How do you grip a protein surface crowded with positive charge? On bacterial small ribosomal subunit protein bS20, the site is mostly helical and rich in lysine and arginine, with hydrophobic residues scattered between. A binder must accommodate those charges while finding nonpolar surface to bury. Every structure and binding effect described here is computed, not measured.

Target sequence: MANIKSAKKRINQTNRRSEINKSRRSQIRSGIKNLHSLILNKKKEESRKKFLSIESALSKAVSKGIFKKNTASRVISRLSGKLKKISQ

Starting nanobody: DVQLVESGGGLVQPGGSLRLSCAYSGSFSSVDEVDWYRQAPGKERELVAGISGPEIFGADSTNYADSVKGRFTISRDSAKNTVYLQMNSLKPEDTAVYYCNAWLEARGRLYEYWGQGTQVTVSS

Co-folded model of the target and the binder:
């Protein structure tokens, strides 16, 4: 009786955490797509502000185990490089 | 060590099509992103389209400048280490040198590489 209750609670907690992490990934993906659009339209100041927001969000996502540190570092480096090229 | 080779440029009439290729080769472990830039005479080099790998999005993700959206399609053939830019409904304002820019991982580090460019001329 107690084992059945504990197993059900564990399954519900796992499902809730999976949905939260999916939402966090989706928010970061949407932010990156938005930044790409700003860069492609040469919105330099808006892009800089958005890049800082994404950098912070990625750092937080790494600390929560949602993305690997090396993955976030590569994304940040690439986006920074693209941002620099706008003011050519 | 790593080389990018562009091909497929040429002279076409307005409304025509071209497919550019960017072949990447050498010592690398993964391809992070490949972008196409263009530079028209007397203008700054501008980002046209990009394709990034699945690490963040779970699949390849593409982005396009508004001036080419709906006319240009970027794609990747990973088996051939080649990225394509299919350019349809070409206009005189698409005349430019097109450059491939790639972000590749080698020896645990991310490096940026440029091709030498391929000329696209859209003229009657």
């Amino acid at each position: 009786m107690a084992n059945i209750k504990s197993a059900k609670k564990r399954i519900n907690q796992t499902n809730r955490r999976s949905e939260i992490n999916k939402s966090r990934r989706s928010q970061i993906r949407s932010g990156i797509k938005n930044l790409h659009s700003l860069i492609l339209n040469k919105k330099k100041e808006e892009s800089r502000k958005k890049f800082l927001s994404i950098e912070s969000a990625l750092s937080k996502a790494v600390s929560k185990g949602i993305f690997k540190k090396n993955t976030a570092s590569r994304v940040i480096s690439r986006l920074s490089g693209k941002l620099k090229k706008i003011s050519q | 060590d790593v080389q990018l080779v562009e091909s497929g440029g040429g002279l076409v009439q307005p409304g025509g099509s071209l497919r550019l290729s960017c072949a990447y080769s050498g010592s690398f472990s993964s391809v992070d992103e490949v972008d196409w830039y263009r530079q028209a005479p007397g203008k700054e080099r501008e980002l046209v389209a990009g394709i990034s790998g699945p690490e963040i999005f779970g699949a390849d993700s593409t982005n396009y400048a508004d001036s080419v959206k709906g006319r240009f399609t970027i794609s990747r053939d990973s088996a051939k280490n080649t990225v394509y830019l299919q350019m349809n409904s070409l206009k005189p304002e698409d005349t430019a040198v097109y450059y491939c820019n790639a972000w590749l991982e080698a020896r645990g580090r991310l490096y940026e590489y440029w091709g030498q460019g391929t000329q696209v001329t859209v003229s009657s």

Numbering runs sequentially along each chain, not by an antibody scheme. All mutations are in the nanobody, and each candidate is built from and compared with the incumbent, the best design so far.

## Candidate 1: positions 56 and 57

Valine in place of Ile56 and leucine in place of Phe57, both in CDR2, are predicted to be very harmful. Ile56 lies against target Phe67, Thr71 and Val75, with a backbone hydrogen bond to Arg29; valine keeps only Phe67. Phe57 covers target Arg29, Ile32 and Lys33, whereas leucine reaches only Arg29. Shrinking both probably leaves this hydrophobic patch underfilled.

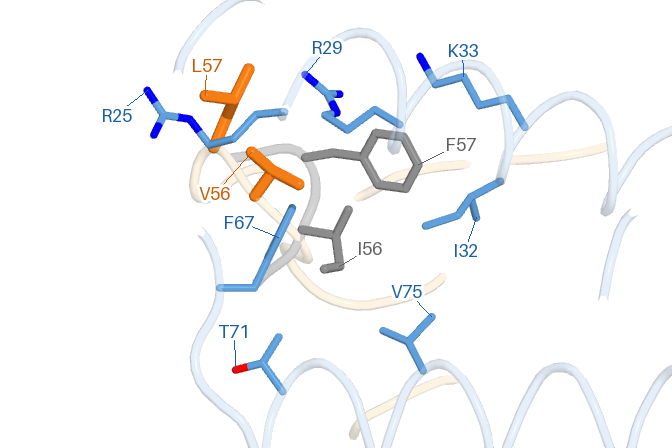
Val56 and Leu57 near target Arg29, Ile32, Phe67 and Val75, with old side chains gray, new ones orange and target residues blue. Throughout, dashed lines are the polar contacts of just the one model drawn; the discussion ignores those that don't recur across predictions.

## Candidate 2: positions 55 and 56

With leucine in place of Glu55 and glutamate in place of Ile56, the predicted effect is severely harmful. No reliable complex emerges, so new contacts are unknown. Leucine cannot reproduce Glu55's salt bridge to target Arg74, and burying a carboxylate beside target Phe67 and Val75 is likely costly.

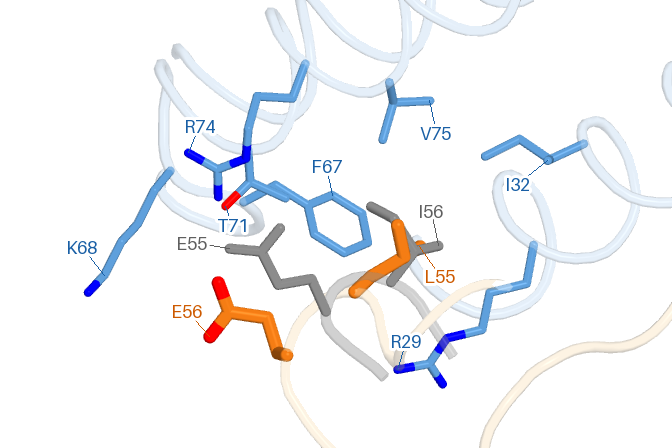
Leu55 and Glu56 overlaid on the earlier pose, near target Phe67, Thr71, Arg74 and Val75.

## Candidate 3: positions 110 and 112

In CDR3, valine in place of Leu110 plus arginine in place of Glu112 is predicted to be very harmful. The binding pose becomes uncertain. Leu110 rests against target Arg74, and Glu112 pairs with target Lys85, so the mutations plausibly shorten one contact and turn the other into repulsion.

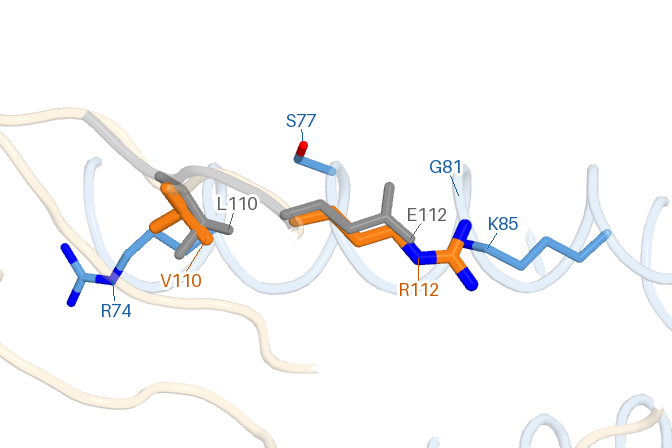
Val110 and Arg112 overlaid on the earlier pose, near target Arg74 and Lys85.

## Candidate 4: positions 35 and 56

Tryptophan in place of Asp35 and glutamine in place of Ile56 are predicted to be strongly harmful, leaving no trustworthy pose. In CDR1, a bulky ring replaces the salt-bridge partner of target Lys82. Glutamine, though neutral, brings a polar amide to the hydrophobic patch. Either could be responsible.

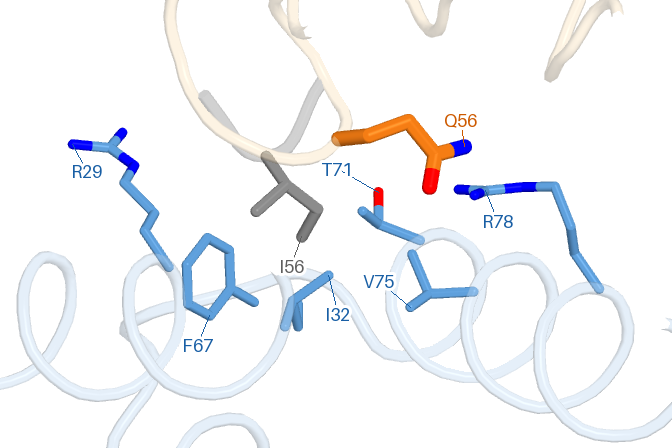
Gln56 overlaid on the earlier pose, near target Ile32, Phe67, Thr71 and Val75.

## Candidate 5: positions 58 and 105

Threonine in place of Gly58 with proline in place of Glu105 is predicted to be harmless, performing about like the incumbent, which stays. Position 58 only grazes target Arg29 either way. In CDR3, proline gives up the salt bridge to target Arg74 and finds no lasting partner. Meanwhile, target His36 trades its hydrogen bond with nanobody Asn63 for one with Glu33. The lost bridge appears dispensable here, or compensated.

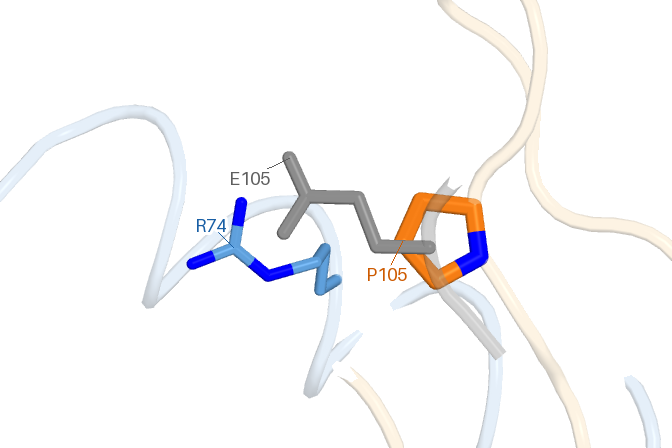
Proline in place of Glu105, beside target Arg74.

## Candidate 6: positions 57 and 110

Leucine in place of Phe57 together with tyrosine in place of Leu110 is predicted to be helpful, and both carry forward in a new incumbent. Tyr110 keeps the contact with target Arg74, adds Ser77 and hydrogen-bonds to Arg78. Nanobody Trp103 also reaches target Ser77. Leu57 holds target Arg29 and Ile32 but releases Lys33, which also loses its hydrogen bonds to nanobody Thr62 and Asn63.

Tyrosine suits arginine-rich surfaces, offering a flat ring and a hydroxyl, though neither mutation is tested alone. Leu57 also appears in candidate 1, which casts suspicion on Val56 there.

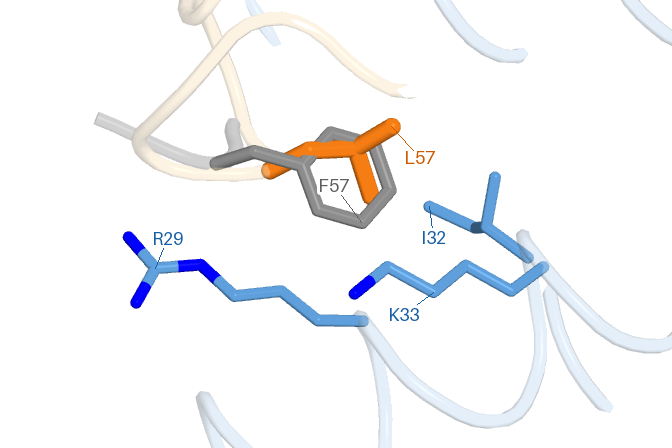
Leucine in place of Phe57, beside target Arg29, Ile32 and Lys33.

## Candidate 7: positions 103 and 112

The prediction for tyrosine in place of Trp103 and aspartate in place of Glu112 is very harmful. Direct contacts explain little: Tyr103 still covers target Ser77, Arg78 and Gly81, and Asp112 still pairs with target Lys85. However, nanobody Tyr110 loses its hydrogen bond to target Arg78, and nanobody Asp32 its bridge to target Arg74. The larger indole may help organize this region.

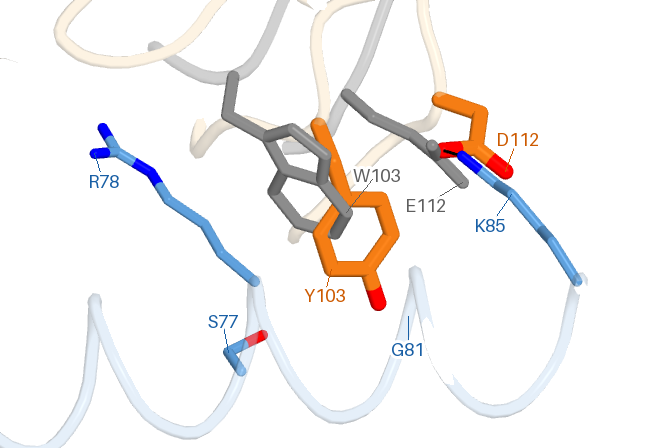
Tyr103 and Asp112 with target Ser77, Arg78, Gly81 and Lys85.

## Candidate 8: positions 55 and 56

Glutamine in place of Glu55, combined with valine in place of Ile56, is predicted to be severely harmful. The complex cannot be modelled with confidence. Glutamine lacks the charge that pairs Glu55 with target Arg74 and Arg78 in this incumbent, and valine again offers the hydrophobic patch less to bury.

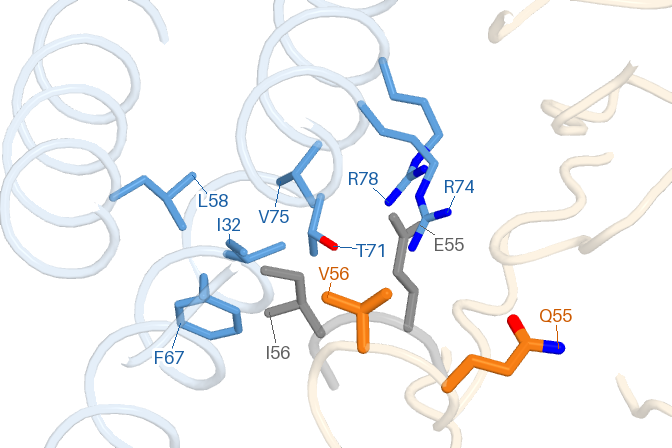
Gln55 and Val56 near target Phe67, Thr71, Arg74, Val75 and Arg78.

## Candidate 9: positions 57 and 110

Glutamate in place of Leu57 and aspartate in place of Tyr110 are predicted to be very harmful, with no dependable pose. Adding acids looks attractive on a basic target, but these positions lie against target Ile32 and the flanks of Arg29 and Arg74. Charge probably cannot replace that packing.

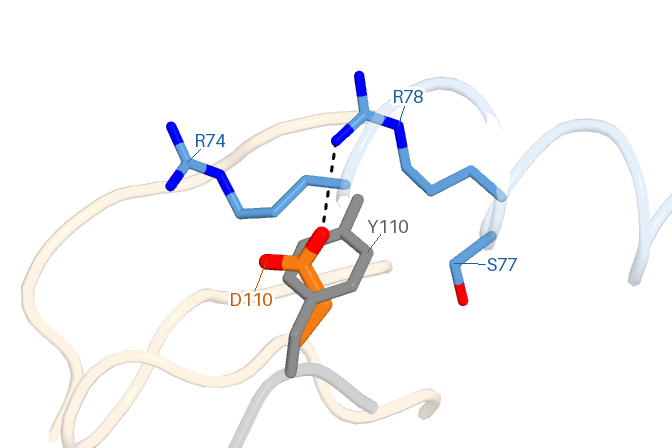
Aspartate in place of Tyr110, near target Arg74, Ser77 and Arg78.

## Candidate 10: positions 52 and 110

Alanine in place of Ser52 plus threonine in place of Tyr110 gives a strongly harmful prediction. In CDR2, only a faint contact with target His36 disappears. Thr110 still meets target Arg74 but loses Ser77 and the hydrogen bond to Arg78, suggesting that a hydroxyl needs tyrosine's reach to be useful here.

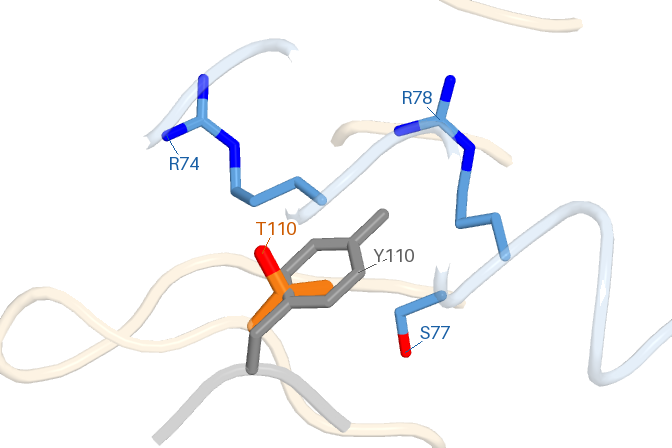
Threonine in place of Tyr110, near target Arg74, Ser77 and Arg78.

## Candidate 11: positions 35 and 110

Together, glutamine in place of Asp35 and glycine in place of Tyr110 are predicted to be very harmful. Gln35 swaps the salt bridge to target Lys82 for a hydrogen bond and close contact. Glycine retains none of tyrosine's hold on target Arg74, Ser77 and Arg78, which seems the larger loss.

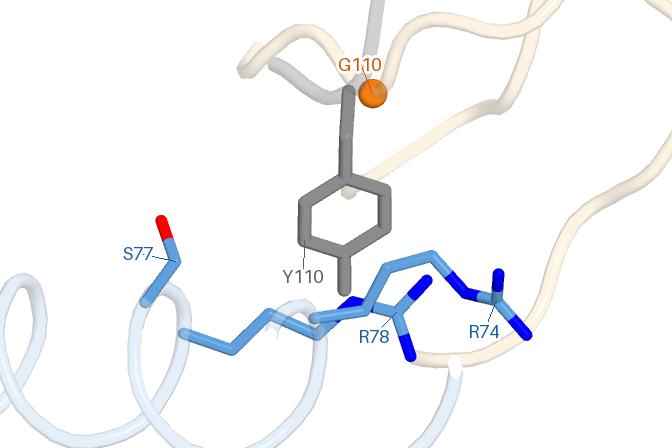
Glycine in place of Tyr110, near target Arg74, Ser77 and Arg78.

## Candidate 12: positions 32 and 35

Within CDR1, leucine in place of Asp32 and glutamate in place of Asp35 are predicted to be severely harmful. No convincing pose remains. Asp32 bridges target Arg74 and Arg78, which leucine cannot do. Glu35 preserves the charge facing target Lys82, although its extra length could also matter.

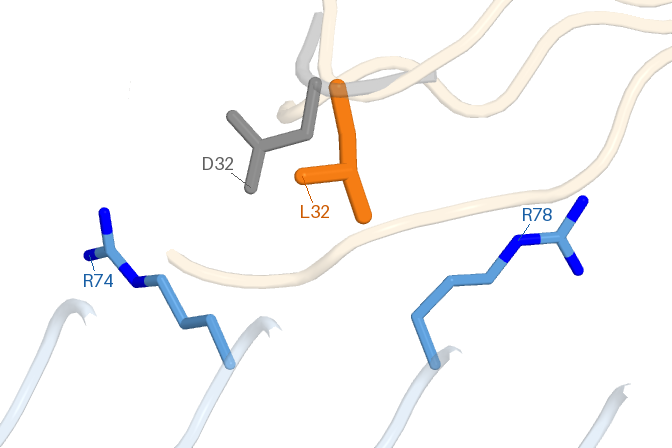
Leucine in place of Asp32, near target Arg74 and Arg78.

## Candidate 13: positions 35 and 112

Asparagine in place of Asp35 and aspartate in place of Glu112 are predicted to be helpful, and the incumbent now carries both alongside Leu57 and Tyr110. Asn35 gives up the salt bridge and merely brushes target Lys82, while Asp112 keeps the bridge to target Lys85. Target Arg74 gains closer contact with nanobody Glu105 but loses its bridge to Glu55.

These contacts do not readily explain the gain. Perhaps neutralizing Asp35 eases crowding among the nanobody's acids. Asp112's presence here also makes Tyr103 the likelier problem in candidate 7.

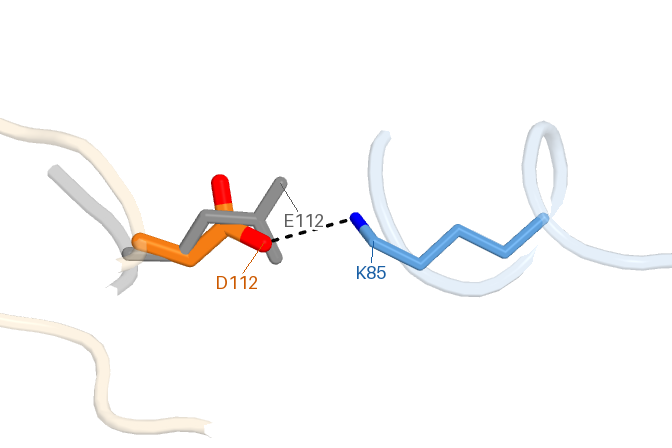
Aspartate in place of Glu112, beside target Lys85.

## Candidate 14: positions 57 and 110

With glutamine in place of Leu57 and tryptophan in place of Tyr110, the predicted result is very harmful. Gln57 keeps target Arg29 but loses hydrophobic Ile32. Despite its size, Trp110 touches only target Arg74, forfeiting Ser77 and Arg78. Nanobody Tyr37, Trp103 and Glu105 also shed contacts, so the larger ring may fit poorly.

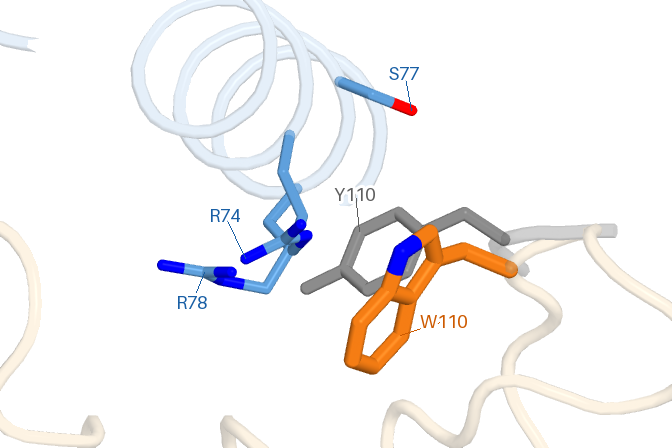
Tryptophan in place of Tyr110, near target Arg74, Ser77 and Arg78.

## Candidate 15: positions 32 and 112

Isoleucine in place of Asp32 with serine in place of Asp112 is predicted to be strongly harmful, and the pose is unresolved. Both mutations remove acids, one serving target Arg74 and Arg78 and the other target Lys85. Losing those salt bridges is the probable cause.

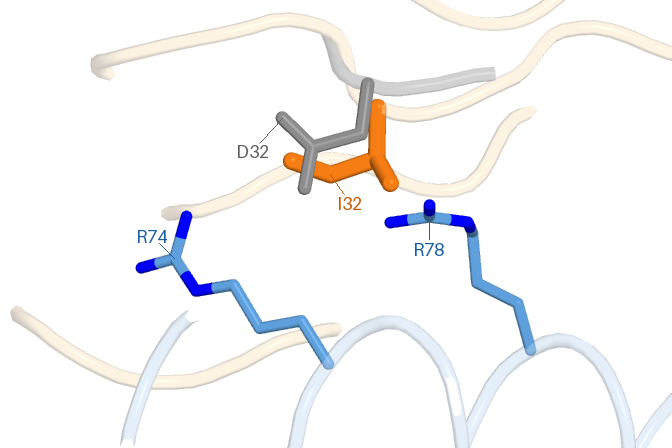
Ile32 of the nanobody overlaid on the earlier pose, near target Arg74 and Arg78.

## Candidate 16: positions 105 and 110

Glutamine in place of Glu105 and arginine in place of Tyr110 are predicted to be harmful, though less drastically. Gln105 stays against target Arg74 without the salt bridge. Arg110 lies along target Ser73 and Arg74 but abandons Ser77 and Arg78. Its long chain may preserve some packing while its charge is unwelcome.

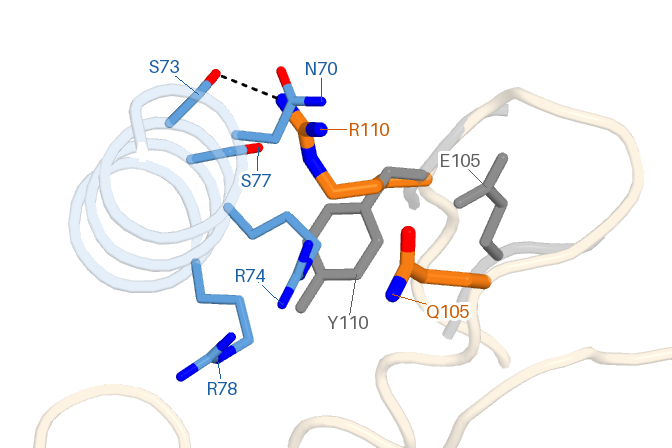
Gln105 and Arg110 near target Ser73, Arg74, Ser77 and Arg78.

## Candidate 17: positions 57 and 105

Isoleucine in place of Leu57 plus lysine in place of Glu105 is predicted to be very harmful, yielding no credible pose. Lysine puts positive charge where Glu105 pairs with target Arg74. Since proline is tolerated in candidate 5, repulsion may matter more than the missing bridge. Isoleucine's branching could also disturb the fit against target Arg29 and Ile32.

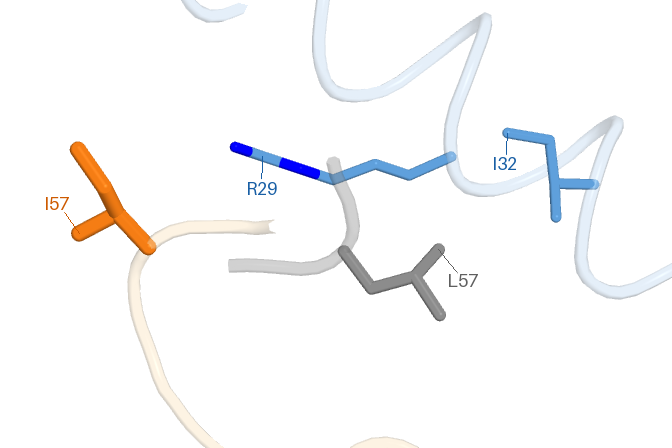
Ile57 overlaid on the earlier pose, near target Arg29 and Ile32.

## The resulting design

Candidate 13 is the overall best, carrying Asn35, Leu57, Tyr110 and Asp112. It is predicted to be far better than the starting nanobody, with a confidently modelled interface.

Final sequence: DVQLVESGGGLVQPGGSLRLSCAYSGSFSSVDEVNWYRQAPGKERELVAGISGPEILGADSTNYADSVKGRFTISRDSAKNTVYLQMNSLKPEDTAVYYCNAWLEARGRYYDYWGQGTQVTVSS

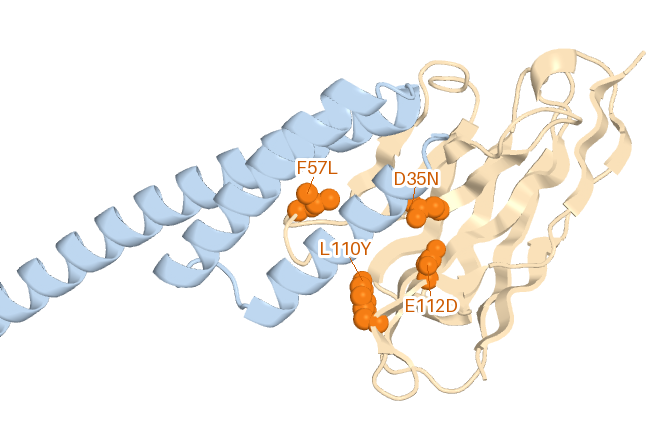
The final complex, with the target pale blue, the nanobody pale orange and the mutated side chains as orange spheres.

## What this target wants

Because mutations come in pairs, preferences at individual positions are inferences. The predictions favor hydrophobic side chains in CDR2: Ile56 against target Ile32, Phe67, Thr71 and Val75, and Leu57 against target Arg29 and Ile32. In CDR3, they favor Trp103 over target Ser77, Arg78 and Gly81, with Tyr110 lying along target Arg74 and hydrogen-bonding to Arg78.

Acids belong where they meet particular charges: Asp32 with target Arg74 and Arg78, Glu33 with target Arg78 and Lys82, and Asp112 with target Lys85. Not every bridge is needed, since position 35 accepts a small neutral amide and position 105 can go uncharged. The framework adds contacts, including Tyr37 and Trp114 against target Lys85, but these go untested.

The predictions argue against shrinking position 56, making 56 or 57 polar, replacing either CDR3 aromatic, putting a hydrophobic residue at 32, or aiming positive charge at the target's arginines and lysines.